# Minibinder design against a VRR-NUC domain-containing protein

The target is a protein containing a VRR-NUC domain, a fold associated with nucleases.

Target sequence: MNEEAVTSHVRLAYADIGPLWRNNVGVLKDQRGVPVRFGLANESANMNREIKSSDWIGITPVTAYLQSCGWVTLGVFTALEMKKTDWQFKPGDPHTDAQAKFHALVREAGGFAGFVTKPEDIHSIIRRG

The site is a largely hydrophobic surface built from β-strands and their neighboring loops. A 79-residue minibinder meets it mainly through its first and third helices.

Starting binder: MKKKLTPEERKFLKKHLGNAEFFIKFFANALEESEDEENRKAGRQLRELAREIKKAPDDDEVKLKNVQKFTEIMMKLRS

Co-folded model of the target and the binder:
Amino acid sequence: MNEEAVTSHVRLAYADIGPLWRNNVGVLKDQRGVPVRFGLANESANMNREIKSSDWIGITPVTAYLQSCGWVTLGVFTALEMKKTDWQFKPGDPHTDAQAKFHALVREAGGFAGFVTKPEDIHSIIRRG
Amino acid sequence: MKKKLTPEERKFLKKHLGNAEFFIKFFANALEESEDEENRKAGRQLRELAREIKKAPDDDEVKLKNVQKFTEIMMKLRS
């Protein structure tokens, strides 16, 4: 499947989990496009030029039991980068490296992020550990 | 029958709550720019939640309360 077909299948599968928006379209479209302030806990301002936000941003509900509160549900920032089915990560490609850096920043901040080539990849991305 | 947080879950929750103001402000900024009145209203609600967290940066109970409300608001929005 090309990237467009992968995107359609992933969006369909993610619809059972939570909302998902195109980063530069609709509700999430603005001059901020990239959550650059996302890195305020990360002081690396120089990385902004080498970081590319994911095309799709969503919210994944995560349920946990807390002794003081009982069951709570937390909406977790989720960033997905759609790729064609046979796509493989190639270290050293500037575009792909910039995307991977964004995913790492999201994970360090307590979010989910990653590349998806098929709907099954969602489950590997939304794990809490 | 259970469940206490595993060490991994506790670590994840701490990371998420530590950045909750940023996550909430991200969506507040986007929603406040929407042409849709209900989205703008949701954005203003999110802005208030982020403000509450900022006022009590070391209070995990405040963070958790506001993150839960954020989650409720976002899950109601259409994708």

All structures here are computed, and every binding outcome is a prediction drawn from a modeled interface, not a measurement. Each candidate adds mutations to the incumbent, the best binder so far, and is compared with it. Mutations are always in the binder.

## R78P

Binder Arg78, in the C-terminal tail, only grazes target Trp21. Variant R78P is predicted to be affinity-enhancing and becomes the incumbent. Pro78 forms a backbone hydrogen bond with that tryptophan. Proline restricts backbone rotation, so it may hold the tail in a shape that suits this bond.

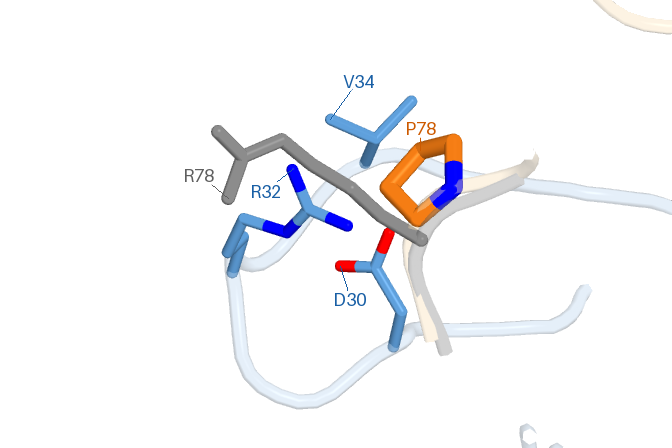
R78P near target Asp30, Arg32 and Val34, with the old binder overlaid on the new pose, the old side chain gray, the new one orange and target residues blue. Only one of the repeated predictions is pictured each time, with dashes for its possible hydrogen bonds; only those that persist from model to model count as bonds in the text.

## K15M/T71V

In the first helix, binder Lys15 brushes target Glu108 through Gly110. In the third, Thr71 lies against target Thr73, Leu74 and Gly75 and hydrogen-bonds to the Gly75 backbone.

K15M/T71V is a large predicted loss for binding and is dropped. Met15 reaches target Gly110, but Val71 keeps only Leu74. The binder moves, losing its hydrogen bonds to target Ala109 and Gly110 while gaining one to Phe77. Valine has threonine's shape without its hydroxyl, making the missing Gly75 bond a plausible cause, though this pair cannot isolate it.

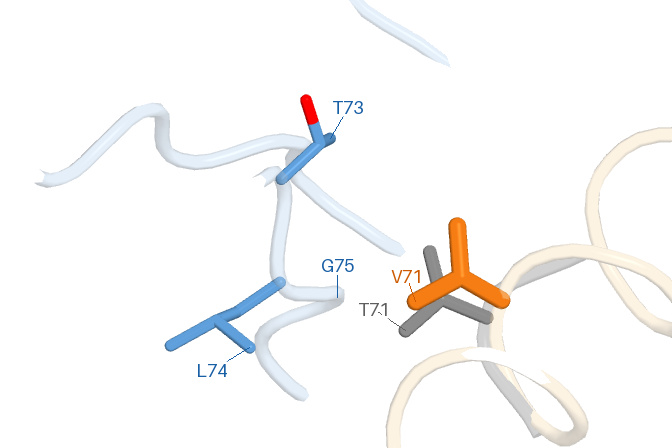
T71V beside target Thr73, Leu74 and Gly75.

## S79G

The binder's last residue, Ser79, rests against target Pro19 and Trp21. Here S79G lowers predicted binding, so serine stays. Gly79 only skims target Pro19, Leu20 and Trp21. Removing the side chain probably costs contact surface and loosens the tail.

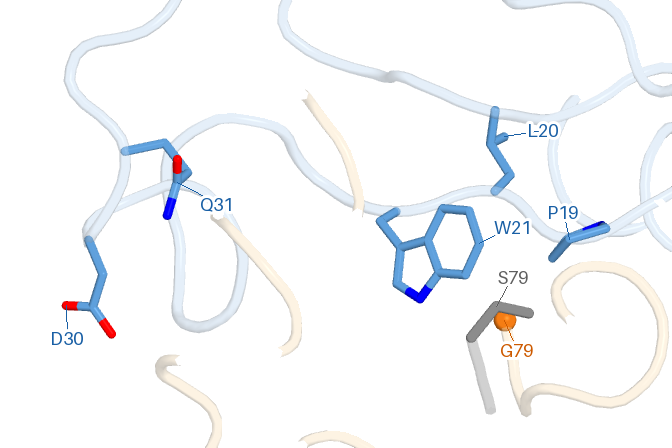
S79G with target Pro19, Leu20, Trp21, Asp30 and Gln31.

## F23R/A30V

Both positions lie in the binder's first helix, where Phe23 covers target Phe77 and Ala109, and Ala30 has no lasting contact with the target.

Variant F23R/A30V is predicted to be strongly affinity-lowering and is set aside. Val30 reaches target Ile57, while Arg23 retains only Phe77. The binder repositions and loses the hydrogen bond from its Asn19 to target Ala109. A charged group on this hydrophobic patch is a likely liability, but the valine may contribute too.

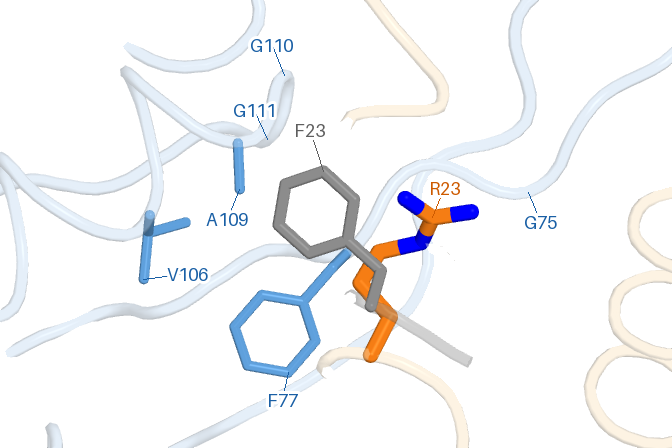
F23R among target Phe77, Val106, Ala109 and Gly110.

## H16Y

Binder His16, in the first helix, touches target Val76 and Gly110 and hydrogen-bonds to the Gly110 backbone. H16Y is a predicted gain for binding and is carried forward with R78P. Tyr16 gives up that bond and lies against target Val62 and Val76. The larger ring probably covers these nonpolar side chains well enough to outweigh the lost polar contact.

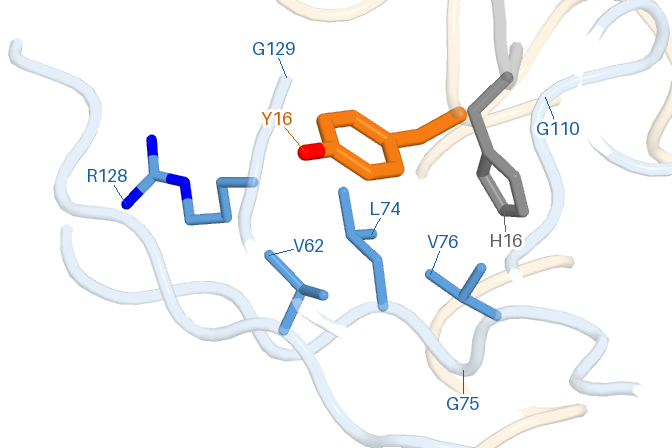
H16Y with target Val62, Val76, Gly110 and Arg128.

## K4D/F27I

Binder Lys4, in the N-terminal loop, makes no consistent contact with the target. Phe27, in the first helix, nestles among target Trp21, Leu28, Ile57, Ile59 and Phe77.

Here K4D/F27I sharply lowers predicted binding, and neither mutation is kept. Asp4 gains a backbone hydrogen bond to target Gln67, but Ile27 no longer reaches Leu28 or Ile57, and the binder settles differently. Isoleucine may be too small for this pocket, although its effect is not separated from that of K4D.

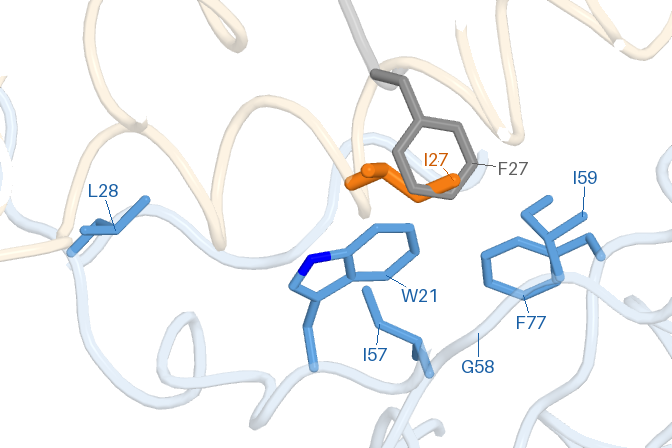
F27I among target Trp21, Leu28, Ile57, Ile59 and Phe77.

## T71L

Binder Thr71 sits along target Thr73 through Gly75, with its hydrogen bond to the Gly75 backbone. Variant T71L is predicted to be strongly affinity-lowering, so threonine stays.

Leu71 still touches target Thr73 and Gly75, but the bond is gone, as is the one between binder Asn19 and target Ala109. This single mutation shows that the position matters. Valine and leucine differ in size and both lack a hydroxyl, which suggests that the strand's backbone needs a polar partner here.

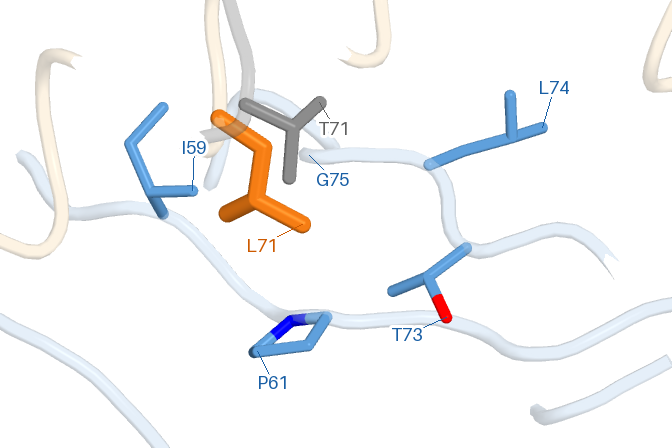
T71L with target Ile59, Pro61, Thr73, Leu74 and Gly75.

## F23R/P78R

Binder Phe23 contacts target Phe77 and Ala109, while Pro78 makes the tail's backbone hydrogen bond to target Trp21. F23R/P78R is a large predicted loss for binding and is discarded.

Arg23 only glances off target Phe38 and Ala109, and Arg78 loses the Trp21 bond. Reversing the earlier proline gain probably explains part of the drop. Both candidates with Arg23 fare badly, which points toward a hydrophobic preference there, though each carries another mutation.

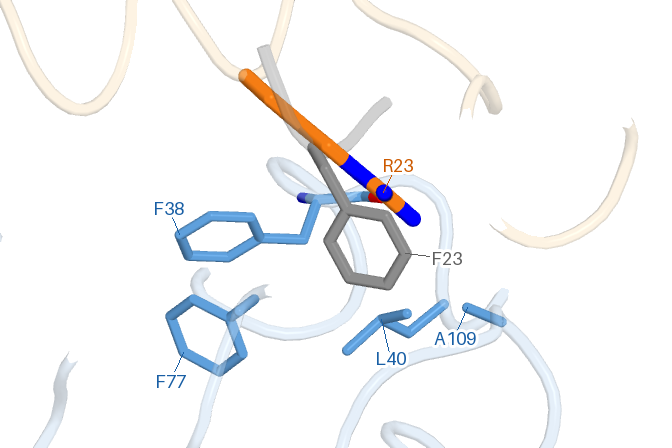
F23R with target Phe38, Leu40, Phe77 and Ala109.

## K15P/F26L

In the binder's first helix, Lys15 touches target Gly110, and Phe26 lies against target Phe38, Leu40 and Phe77. Here K15P/F26L raises predicted binding, and both mutations join R78P and H16Y in the incumbent.

Pro15 meets target Arg128, as binder Tyr16 now does, and binder Leu13 gains target Leu74. Leu26 keeps target Leu40 and Phe77 but releases Phe38. Proline usually disturbs a helix, and here it may reshape the segment to fit the target better. Neither mutation can be credited alone.

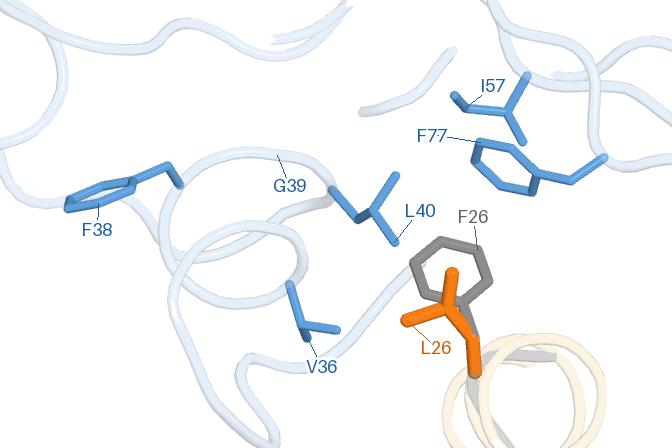
F26L with target Phe38, Leu40, Ile57 and Phe77.

## F12I/L64R

Binder Phe12, in the first helix, rests on target Ala64 and Leu66. Binder Leu64, in the third, contacts target Val72.

Variant F12I/L64R is predicted to be affinity-lowering and is not retained. Ile12 falls out of contact, Arg64 turns to target Cys69, and binder Leu13 loses target Leu74. Thinner hydrophobic coverage at this end of the site is a likely explanation, and either mutation could be responsible.

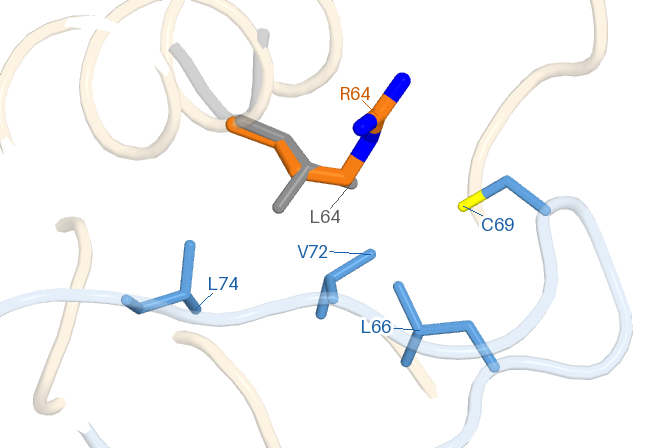
L64R with target Leu66, Cys69, Val72 and Leu74.

## L13F/N19Y

In the first helix, binder Leu13 contacts target Leu66 and Leu74. Binder Asn19 sits against target Ala109 and hydrogen-bonds to its backbone. L13F/N19Y is a large predicted loss for binding, leaving the incumbent unchanged.

Phe13 adds target Ala64 and Val72. Tyr19 touches target Phe77 and Ala109, hydrogen-bonds to the Gly75 backbone, and bonds backbone to backbone with Ala109. These richer contacts do not explain the outcome. The rings may crowd their neighbors, since binder Phe12, Tyr16 and Leu64 all lose partners.

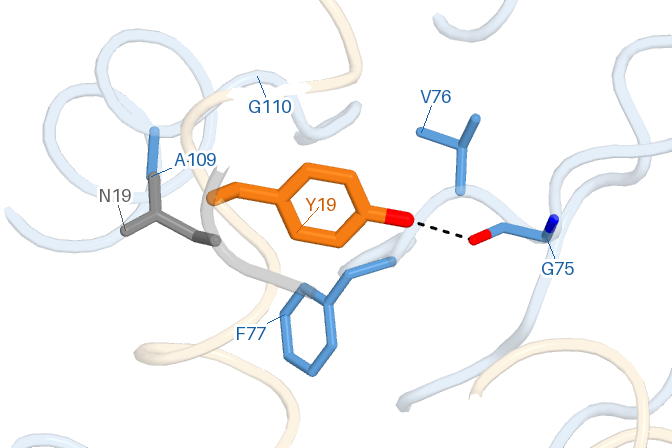
N19Y with target Gly75, Val76, Phe77, Ala109 and Gly110.

## N29D

Binder Asn29, in the first helix, has no persistent partner on the target. Here N29D keeps predicted binding steady and is not adopted. Asp29 also stays out of contact, so its added charge probably faces solvent.

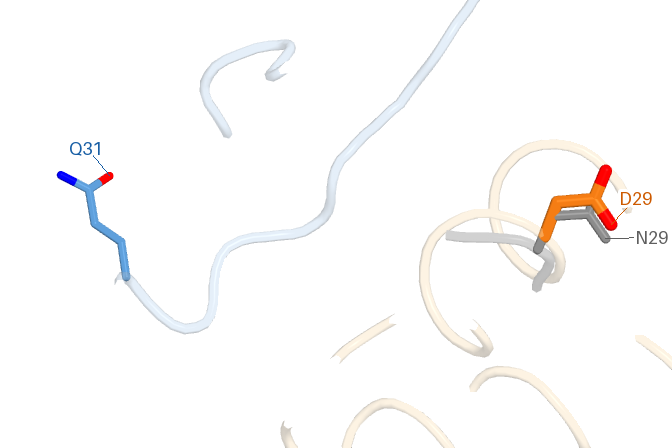
N29D near target Gln31.

## L5N

Binder Leu5, in the N-terminal loop, lightly touches target Leu66, Ser68 and Cys69. Variant L5N is predicted to be affinity-preserving, and the incumbent stands. Asn5 hydrogen-bonds to target Ser68, and binder Gln68 bonds to the target Thr73 backbone, while binder Leu13 loses target Leu74. The gains and losses may cancel, and exposed hydrogen bonds often add little because water competes for them.

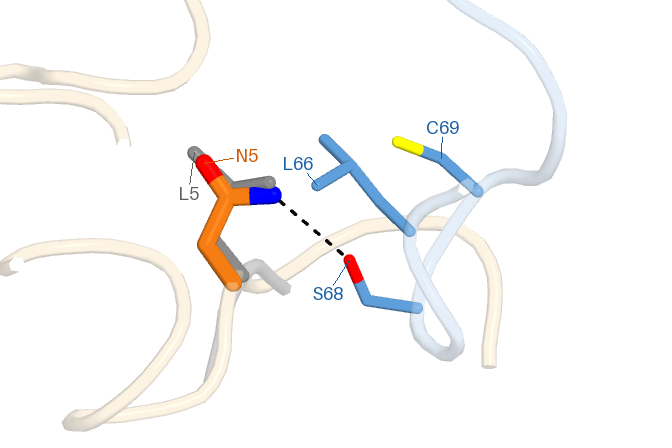
L5N beside target Leu66, Ser68 and Cys69.

## L77V

Binder Leu77, in the tail, leans on target Trp21. L77V is predicted to be binding-neutral and is not carried forward. Val77 keeps that contact, while the binder shifts toward target Val106, Ala109 and Gly110 at the expense of contacts with Leu66, Val72 and Leu74. A smaller aliphatic side chain appears sufficient beside the tryptophan.

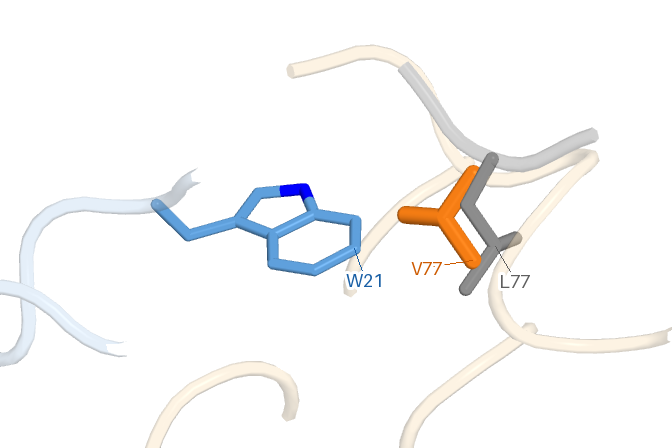
L77V against target Trp21.

## N29L

This candidate returns to binder Asn29, which lies outside the interface. Here N29L keeps predicted binding steady, and asparagine remains. Leu29 finds no stable partner either. With both a charged and a hydrophobic replacement tolerated, the position seems to matter little for recognition.

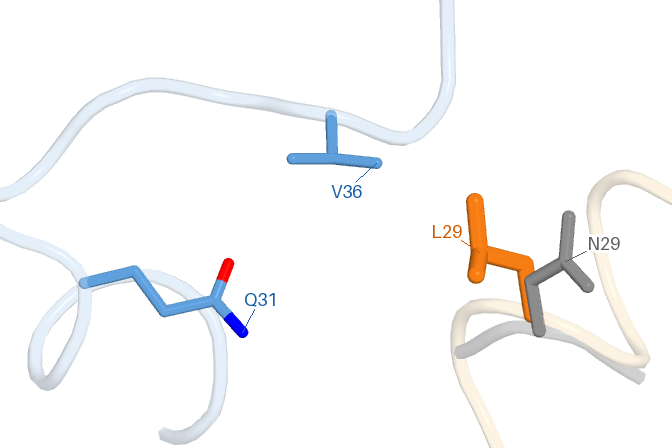
N29L near target Gln31 and Val36.

## M75K

Binder Met75, in the third helix, spans target Gly18, Pro19 and Pro61. Variant M75K is predicted to be affinity-preserving and does not replace the incumbent. Lys75 keeps only target Pro61, while binder Gln68 gains a hydrogen bond to the target Thr73 backbone. Lysine's long aliphatic stem may partly stand in for methionine, leaving its charge in solvent.

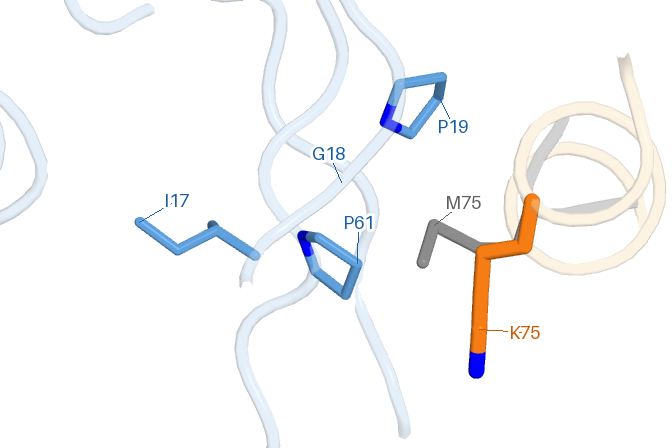
M75K with target Ile17, Gly18, Pro19 and Pro61.

## E9M

Binder Glu9, early in the first helix, initially paired with target Arg128. In the incumbent it lies against target Leu66 and Ser68, hydrogen-bonding to Ser68 and to the backbone of Gln67 and Ser68.

E9M is a predicted loss for binding, so glutamate stays. Met9 touches target Ala64 instead, the binder moves, and its Phe12 and Leu13 both lose target Leu66. The carboxylate probably anchors this end of the helix to the target loop in a way methionine cannot.

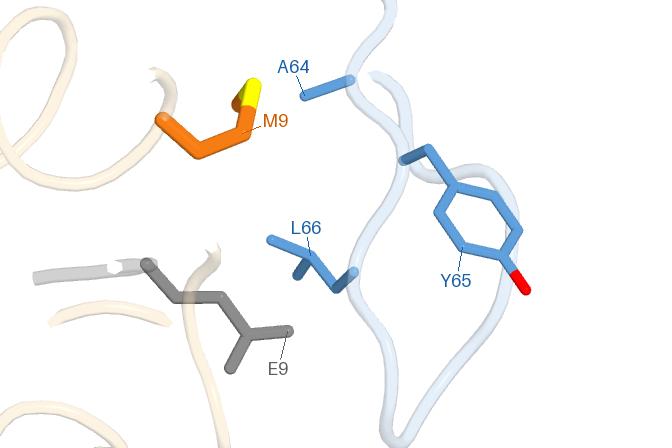
E9M near target Ala64, Tyr65 and Leu66, with the old binder overlaid on the new pose.

## L13K

Binder Leu13 bridges target Leu66 and Leu74. Here L13K sharply lowers predicted binding and is dropped. Lys13 keeps only target Leu74, and binder Phe12, Pro15 and Tyr16 lose target Leu66, Arg128 and Val62, respectively. A charge between these leucines probably disrupts the surrounding packing. Since the Phe13 candidate also fares poorly, albeit alongside N19Y, size and shape may matter as well as hydrophobicity.

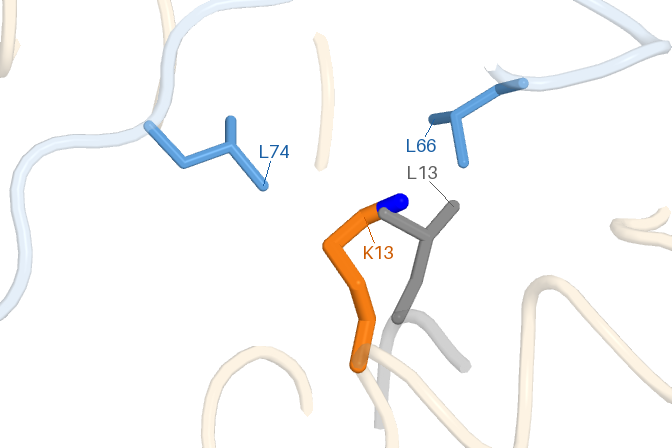
L13K beside target Leu66 and Leu74.

## K4G

Binder Lys4 makes only a faint contact with target Ser68. Variant K4G is predicted to be affinity-preserving and is not taken up. Gly4 is similarly peripheral, suggesting that the lysine side chain contributes little.

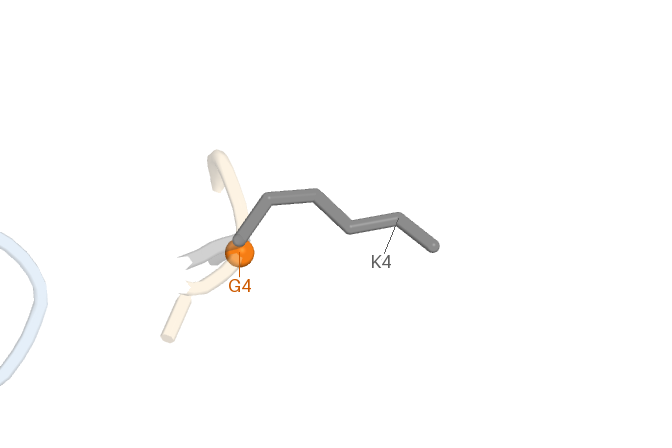
K4G, with no target residue close enough to be drawn.

## The final design

The best design overall carries K15P/H16Y/F26L/R78P. It is predicted to bind far better than the starting binder, and its interface is modeled with confidence.

Final binder: MKKKLTPEERKFLKPYLGNAEFFIKLFANALEESEDEENRKAGRQLRELAREIKKAPDDDEVKLKNVQKFTEIMMKLPS

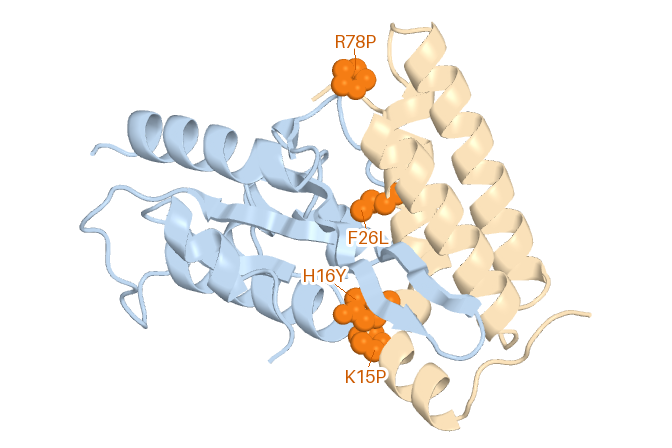
The final complex, with the target pale blue, the binder pale orange and side chains that differ from the start as orange spheres.

## What this target wants from a binder

The predictions favor broad, well-fitted hydrophobic coverage. Binder position 13 suits leucine against target Leu66 and Leu74, and position 16 prefers tyrosine to histidine over target Val62 and Val76. Binder Phe23 and Phe27 cover the patch around target Phe77, while Phe12 and Leu64 cover the Leu66 and Val72 end. These phenylalanines and Leu64 look worth keeping, though the evidence comes only from paired mutations. Pro15 and Leu26 are likewise supported only together.

The models also favor specific polar contacts with the target backbone: a threonine at binder position 71 for target Gly75, and a glutamate at position 9 for target Gln67 and Ser68. In the tail, they favor proline at 78 and serine over glycine at 79, both beside target Trp21.

The predictions argue against purely nonpolar replacements at binder positions 9 and 71, lysine at 13, probably arginine at 23, and bulky rings at 13 and 19 together. Binder positions 4, 5, 29, 75 and 77 each accept a replacement with little predicted effect on binding, making them the likeliest places to adjust other properties.